# Substitutions in a helical minibinder against a Mortierella lipid transfer protein

The starting design was a 93-residue minibinder that lay with its first and third helices against a phosphatidylglycerol/phosphatidylinositol transfer protein from an unclassified Mortierella. Every structure and outcome described here was computed, and none was measured.

Target sequence: MKVNASFVILATAALAVVSAQTGPFTSFADCVTSPTQLTTTSFSLAPVPMCIAKPYCLTTTGTLSTAIIAGAKLAILGKYLQRVVYIDNRDLCTVLAANGTPCPVAAGPITLNMCINVKPNFWPNVPTNFQFQAVNGDGNILFCKAGKIPSFALNL

Starting design: SLSEEDKEEINRFLERNNVRFLERIDRLLKRGDFESVYRALDRLIRRIKRFRRERFGDHKKLKKKLRQLEKNFRKQVDRQVEIDKKLLERLQQ

Predicted structure:
């Protein structure tokens, strides 16, 4: 008769191995209820899992009600159990310029690519509720998107 | 060098232990038991070192990466403890 710990191991492995996700992550919700200067039709992140010290890209399409101007910021916040496990604050116009869309970015239909390196000094391998909030140089909110990303991996 | 199977094994080990650790210290931080937070951190670091030593031996590149990770964990724990200490001080005023 075998009474073994295999049952316990299966219970502790309840987290799905997230390395099997093959497409961009798109399960984002708005994190503000007021109107934003970018009305998005799509918002995605790739690759998943994100890898520490490697790039990932946010891609969004939509309509911009006013130009994106200098002073715009991108705030990236990750939480687990209400604890901040990731913080990355970027100059949005610097990110956009590096990706072919320098500020000022004209109002109207737009596709934005925002490629950023994952910071090397945060918690790897923890399911993380991410918030991506962009604020324009005029202080108004461009977008706020939140999603639960399974984890990000140590770069080995 | 590490195979893809080795990398996956390391990341699964880290996921299990990091999630368990964060859950434990969240409870300890809420109680203000900061000494137990640091004892839990020391246990996590010892567990990571034992895992590397036993499974991967003297792999220099991995050892270096895990040592940097341990330093980052300490920095992040220090930050969490400082935040909670300041919050407790405000509530006592």
């Amino acid at each position: 008769m075998k009474v073994n710990a295999s049952f316990v191991i299966l219970a502790t492995a309840a987290l799905a191995v997230v390395s099997a996700q093959t497409g961009p992550f798109t399960s984002f919700a708005d994190c503000v209820t007021s109107p934003t200067q970018l009305t998005t039709t799509s918002f995605s992140l790739a690759p998943v899992p994100m890898c520490i010290a490697k790039p990932y890209c946010l891609t969004t399409t939509g309509t911009l009600s006013t130009a994106i101007i200098a002073g715009a910021k991108l705030a990236i916040l990750g939480k687990y159990l209400q604890r901040v496990v990731y913080i990355d604050n970027r100059d949005l116009c610097t990110v956009l310029a590096a990706n072919g869309t320098p500020c000022p970015v004209a109002a109207g239909p737009i596709t934005l690519n925002m490629c950023i390196n994952v910071k090397p000094n945060f918690w790897p391998n923890v399911p993380t509720n991410f918030q991506f909030q962009a604020v324009n140089g005029d202080g108004n909110i461009l977008f706020c998107k939140a999603g639960k990303i399974p984890s990000f991996a140590l770069n080995l | 060098s590490l195979s893809e199977e080795d990398k996956e094994e390391i990341n699964r080990f880290l996921e299990r232990n990091n999630v368990r650790f964060l859950e434990r210290i969240d409870r300890l931080l809420k109680r203000g038991d900061f000494e137990s937070v640091y004892r839990a951190l020391d246990r996590l670091i010892r567990r990571i070192k034992r895992f590397r030593r036993e499974r991967f031996g003297d792999h220099k590149k991995l050892k270096k990466k895990l040592r940097q990770l341990e330093k980052n964990f300490r920095k992040q724990v220090d930050r969490q403890v400082e935040i909670d200490k300041k919050l407790l001080e405000r509530l006592q005023q």

The site comprised the target's Y80–V85 segment, its P120–P127 loop and its C-terminal tail, A153–L156. Binder residues F21, L22, F73, Q76 and V77 gathered around target W123, while D26 and D84 formed salt bridges with target R83. Binder K7, I10, N11, L14 and K65 met the tail. Each round modified the best design so far, the incumbent, and was compared with it.

## 1. L44N/R79H

Binder L44, in helix 2, had no persistent target contact, and R79, in helix 3, only grazed target F122. The predicted effect was neutral, and the starting design remained the incumbent. Neither new residue engaged the target consistently, which suggested that these positions contributed little to the interface.

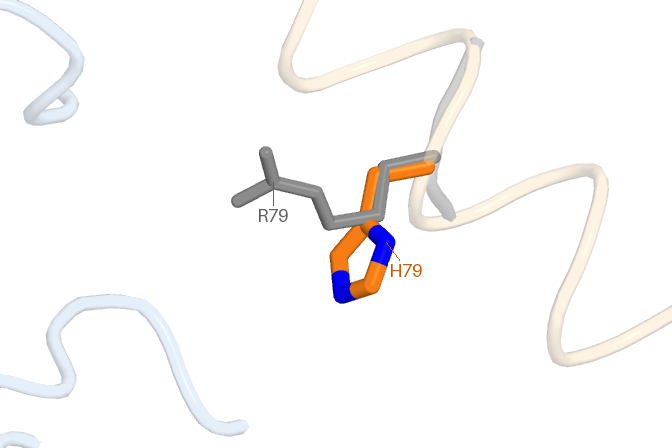
R79H with the old binder overlaid on the new pose, the old side chain gray and the new one orange; target residues, blue in the close-ups, are too distant to appear here. Dashes in these pictures mark polar contacts in a single prediction; the text goes by what most predictions agree on, which may be fewer bonds.

## 2. F21M/L69Y

Binder F21, in helix 1, rested against target W123, and L69, in helix 3, against target P124. Together the substitutions made no appreciable predicted difference and were not retained. M21 lost steady contact with the target, whereas Y69 kept P124, reached L154 and hydrogen-bonded to N125. A loss and a gain may have offset each other.

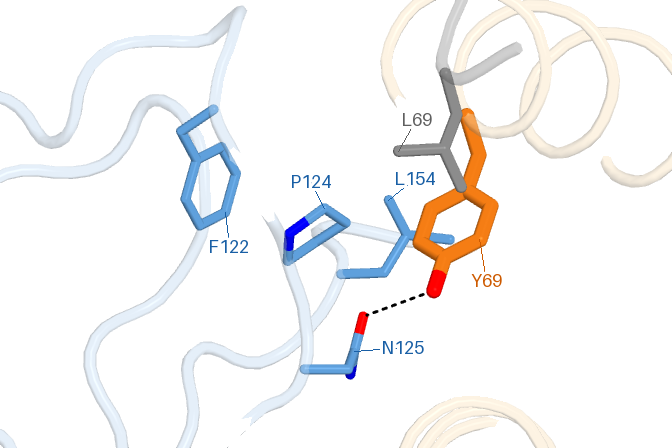
L69Y with target F122, P124, N125 and L154.

## 3. L14V/D84W

In helix 1, binder L14 lay against target N125 and L154; in helix 3, D84 paired with target R83. The predicted effect was strongly negative, and the incumbent stood. The variant could not be placed reliably on the target. Valine is shorter and less suited to helices than leucine, and tryptophan cannot form a salt bridge, so either change could have been responsible.

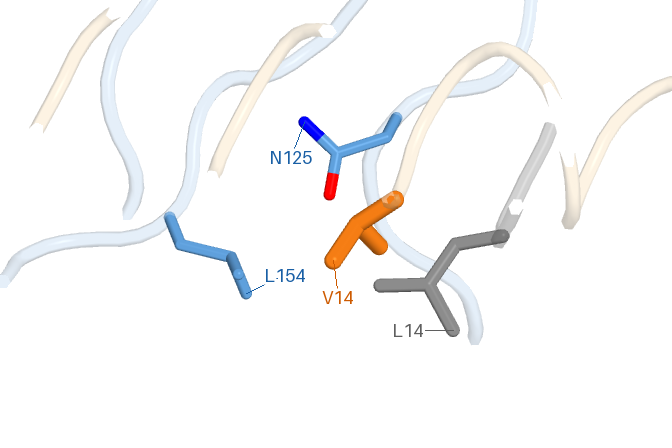
L14V with target N125 and L154.

## 4. F21M/Q80K

Binder F21 contacted target W123, and Q80, in helix 3, hydrogen-bonded to the backbone of target V84. A large negative effect was predicted, and the pair was discarded. No dependable pose emerged. Because F21M had been tolerated alongside L69Y, suspicion fell on the lysine, whose positive charge might have been repelled by target R83, although Q80K was not isolated.

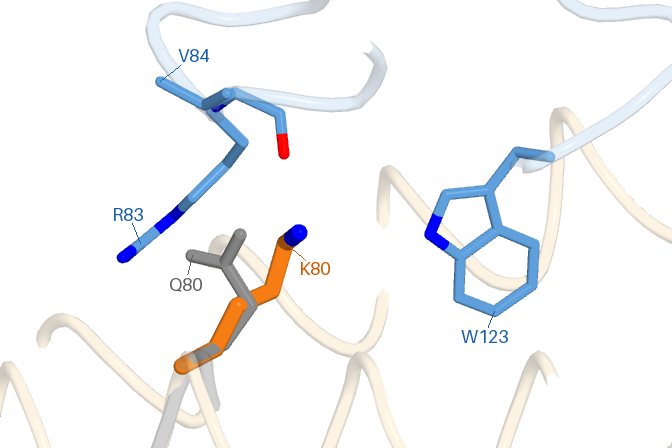
Q80K, overlaid on the earlier design's pose, with target R83, V84 and W123.

## 5. L22F/Q76R

Binder L22, in helix 1, sat among target Y80, W123 and V126, while Q76, in helix 3, lay against target F122 and W123. The predicted effect was large and positive, and the variant became the incumbent.

F22 retained Y80 and W123 and reached target R83 and V85 in place of V126. R76 kept the glutamine's contacts and added a hydrogen bond to the target's V84 backbone. The phenyl ring probably filled the space between strand and loop more fully, and arginine's length allowed it to bridge the same two elements. Their separate contributions were not resolved.

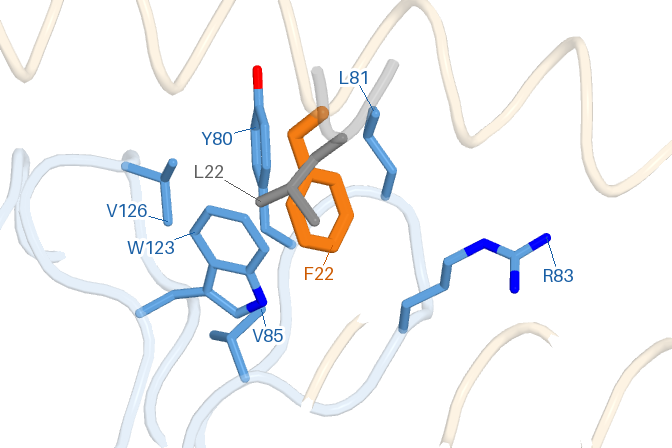
L22F with target Y80, L81, R83, V85, W123 and V126.

## 6. K7M/F73I

Binder K7, early in helix 1, touched target L156, and F73, in helix 3, covered target W123 and P124. The predicted effect was negligible, so neither substitution was kept. M7 spread along target L154, N155 and L156, while I73 held P124 but left W123. Added nonpolar contact at the tail may have balanced the loss at the loop.

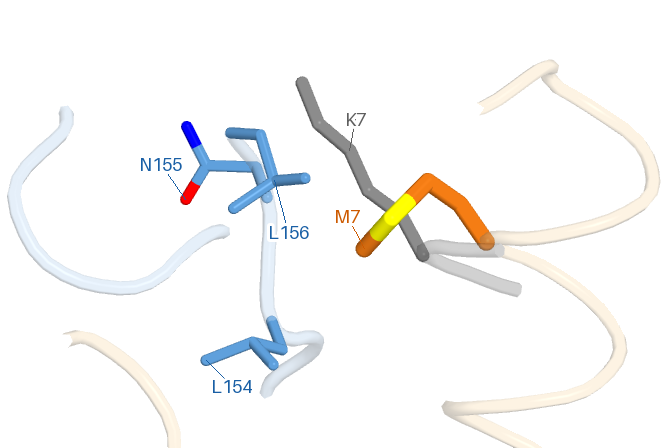
K7M with target L154, N155 and L156.

## 7. L14Y/Q80M

Binder L14 contacted target N125 and L154, and in this incumbent Q80 hydrogen-bonded to target R83. The pair had a negative predicted effect and was dropped. Y14 kept the leucine's partners, but M80 only brushed target R83 and V84, and binder E23 lost its hydrogen bond to target Y80. Removing the amide at binder position 80 was a plausible cause, as was added bulk at 14.

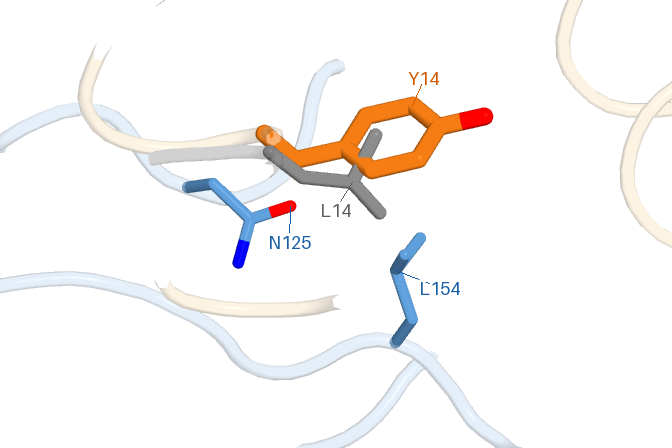
L14Y with target N125 and L154.

## 8. N11Y

Binder N11, in helix 1, touched target A153 and hydrogen-bonded to N125 and the L154 backbone. Tyrosine had a negative predicted effect, leaving the incumbent in place. Y11 preserved the A153 contact and the backbone bond, gained L156 and lost the bond to N125. That exchange did not clearly explain the result; the large ring may have fitted poorly beside the tail.

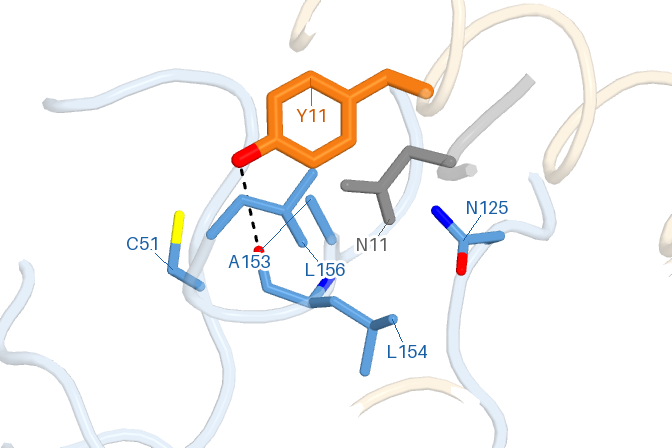
N11Y with target C51, N125, A153, L154 and L156.

## 9. E23R

Binder E23, in helix 1, hydrogen-bonded to target Y80 and leaned on L81. Reversing its charge was neutral in the prediction, and the change was not adopted. R23 made only glancing contact with either residue, implying that the glutamate's interactions were dispensable.

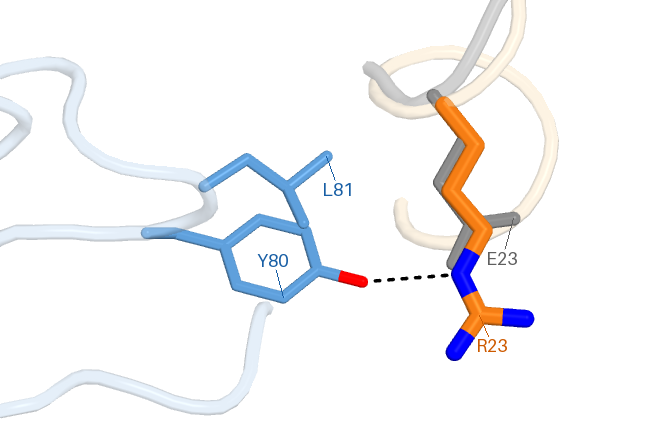
E23R with target Y80 and L81.

## 10. L69Y

Binder L69, which rested on target P124, was now replaced alone. The predicted effect was again neutral, and leucine stayed. Y69 contacted target P124, N125 and L154 and hydrogen-bonded to N125, but binder N18 lost its bond to the P124 backbone. The tyrosine may have traded one interaction with this loop for another.

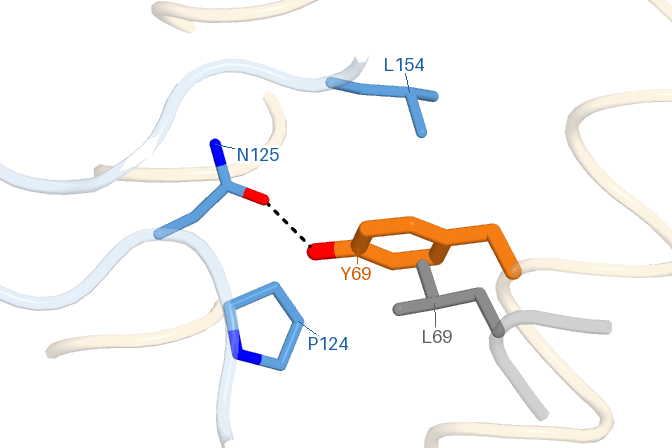
L69Y with target P124, N125 and L154.

## 11. N72T

Binder N72, in helix 3, hydrogen-bonded to the backbone of target P120 and lay against N121. The predicted effect was positive, and T72 was carried forward. Threonine gave up the hydrogen bond but contacted both N121 and F122, while binder K65 lost its packing against the tail. The compact, partly nonpolar side chain probably suited the surface beside F122 better than an amide did.

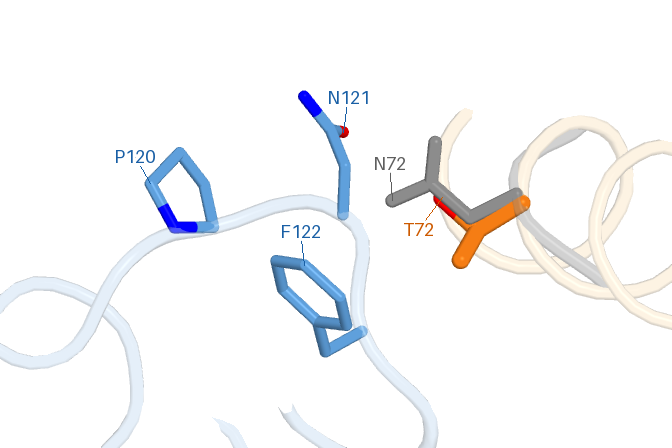
N72T with target P120, N121 and F122.

## 12. K30R/L62A

Binder K30, in helix 1, and L62, in helix 3, only skimmed target R83 and L156, respectively. The prediction showed a large negative effect, and the incumbent was unchanged. R30 placed its positive charge close to R83, and A62 had no lasting target contact. Binder K65 also lost its bond to the target's N155 backbone, and L69 left target P124. Charge repulsion, poorer support for helix 3, or both may have contributed.

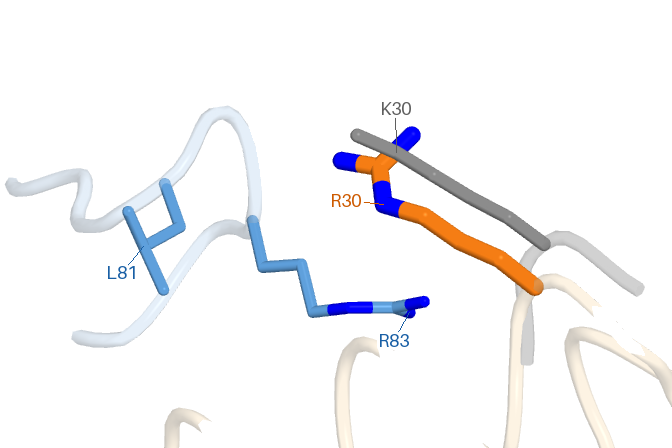
K30R with target L81 and R83.

## 13. K65R/L69F

In helix 3, binder K65 hydrogen-bonded to the backbone of target N155, and L69 contacted target P124. These substitutions had a strongly negative predicted effect and were set aside. R65 kept the bond and added target L156, and F69 remained on P124, so the contacts did not account for the decline.

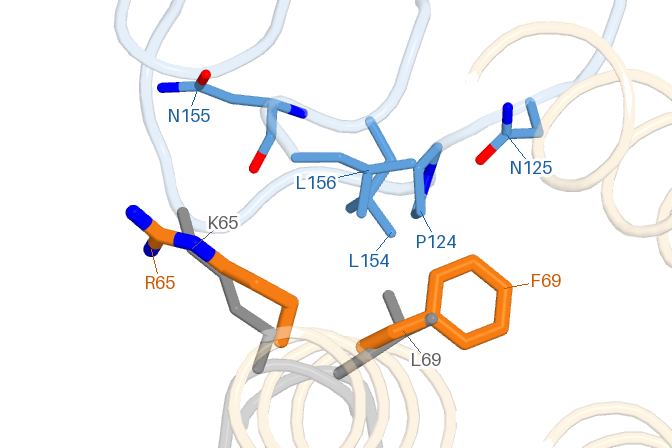
K65R and L69F with target P124, N125, L154, N155 and L156.

## 14. F22P/L29M

Binder F22 was nestled among target Y80, R83, V85 and W123, and L29, further along helix 1, lay against R83. The predicted effect was large and negative, and the variant was rejected. Its position on the target was uncertain. Proline was the likelier cause, since it removes the aromatic ring and interrupts helical hydrogen bonding, but L29M was not tested separately.

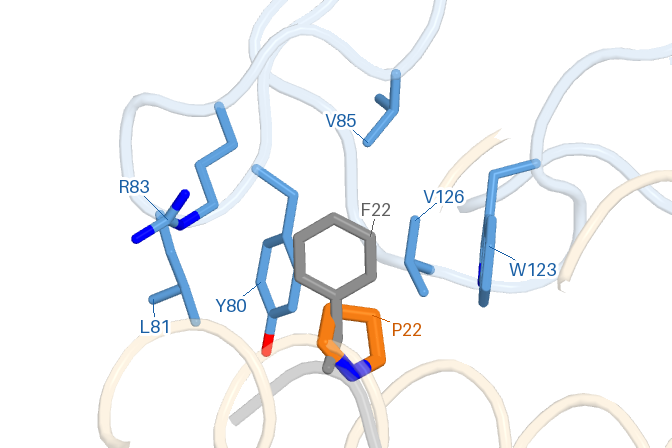
F22P, overlaid on the earlier design's pose, with target Y80, L81, R83, V85, W123 and V126.

## 15. F21N

Binder F21 lay against target W123. Asparagine alone produced a large negative predicted effect, so phenylalanine was retained. N21 made no sustained target contact. Methionine had also lost that contact in round 2 with no net penalty, albeit alongside L69Y. The harm may therefore have come partly from placing a polar residue with low helix propensity in a nonpolar cluster.

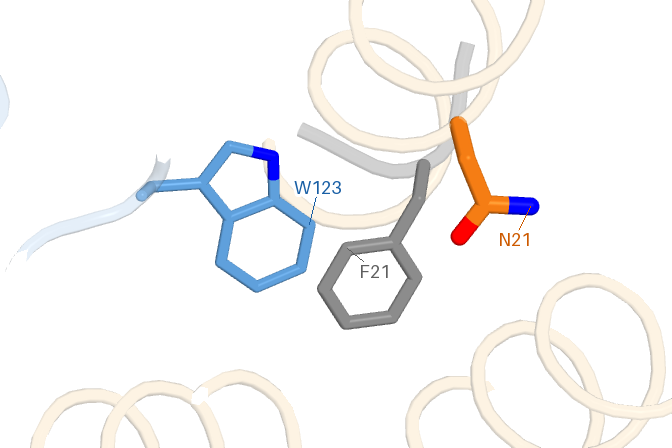
F21N with target W123.

## 16. V19L/L29Y

Both sites were in helix 1, where binder V19 touched target V126 and L29 touched target R83. The combined predicted effect was strongly negative, and neither was kept. L19 shifted to target Y80 and P127, while Y29 stayed on R83. Binder F22 lost R83, and N18 rearranged along the target loop. The larger side chains may have displaced the helix, but the contacts identified no clear cause.

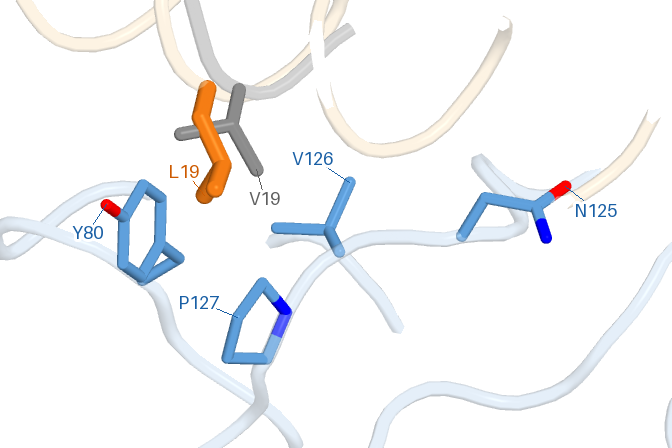
V19L with target Y80, N125, V126 and P127.

## 17. N11H/V77A

Binder N11 contacted target A153 and hydrogen-bonded to N125 and the L154 backbone, while V77, in helix 3, touched target W123. A positive effect was predicted, and the variant replaced the incumbent.

H11 made the same contacts as Y11 had in round 8, so those alone did not explain the gain. A77 largely withdrew from W123, and binder N18 now rested against and hydrogen-bonded to that tryptophan. Histidine's smaller ring may have fitted better than tyrosine's, or helix-favoring alanine may have let the loop settle; neither was isolated.

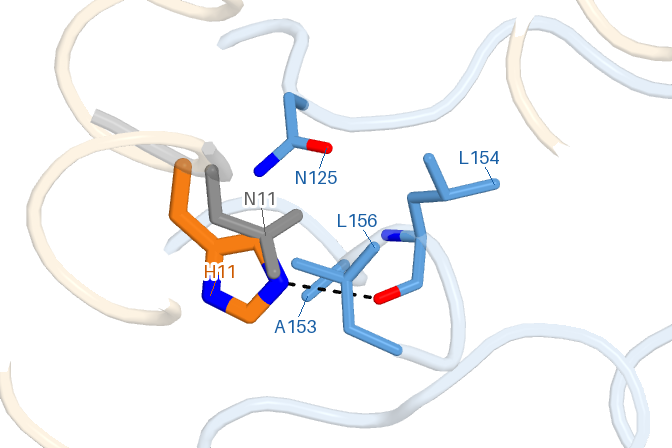
N11H with target N125, A153, L154 and L156.

## The final design and what the target favors

The best design came from round 17 and carried N11H/L22F/N72T/Q76R/V77A. Its interface was modelled with confidence, and the predicted effect relative to the start was large and positive.

Final design: SLSEEDKEEIHRFLERNNVRFFERIDRLLKRGDFESVYRALDRLIRRIKRFRRERFGDHKKLKKKLRQLEKTFRKRADRQVEIDKKLLERLQQ

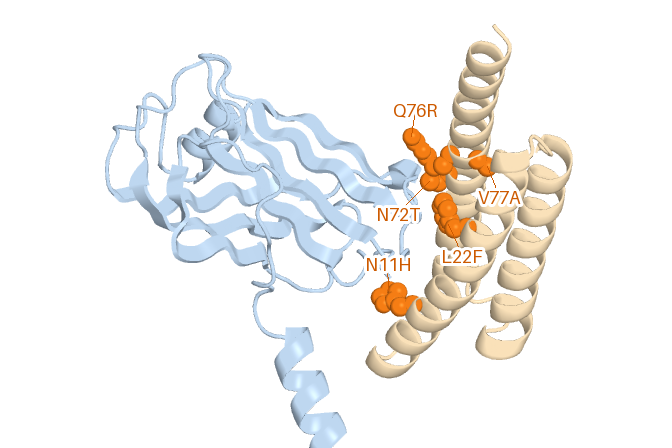
The whole final complex, with the target pale blue, the binder pale orange and side chains that differ from the start as orange spheres.

The predictions favored a largely nonpolar enclosure of target W123. This included binder F21, F22 reaching across to target Y80 and V85, and the long R76 side chain against target F122 and W123, with F22 and R76 supported only as a pair. Compact threonine was favored at binder position 72, and histidine at 11 together with alanine at 77.

The best model also kept binder L14 against target N125 and L154, and K7, H11 and K65 hydrogen-bonded to the tail's backbone. Along the target strand, it retained the binder's D26 and D84 salt bridges to R83 and the Q80 bond to the V84 backbone.

The predictions argued directly against asparagine at binder position 21 and tyrosine at 11. Paired substitutions suggested, less firmly, avoiding proline in helix 1, positive charge crowding target R83, loss of the polar groups at binder positions 80 and 84, and added bulk at 19 and 29. Binder positions 23, 44 and 79 tolerated the changes tried, and the extra contacts made by tyrosine at 69 brought no predicted gain.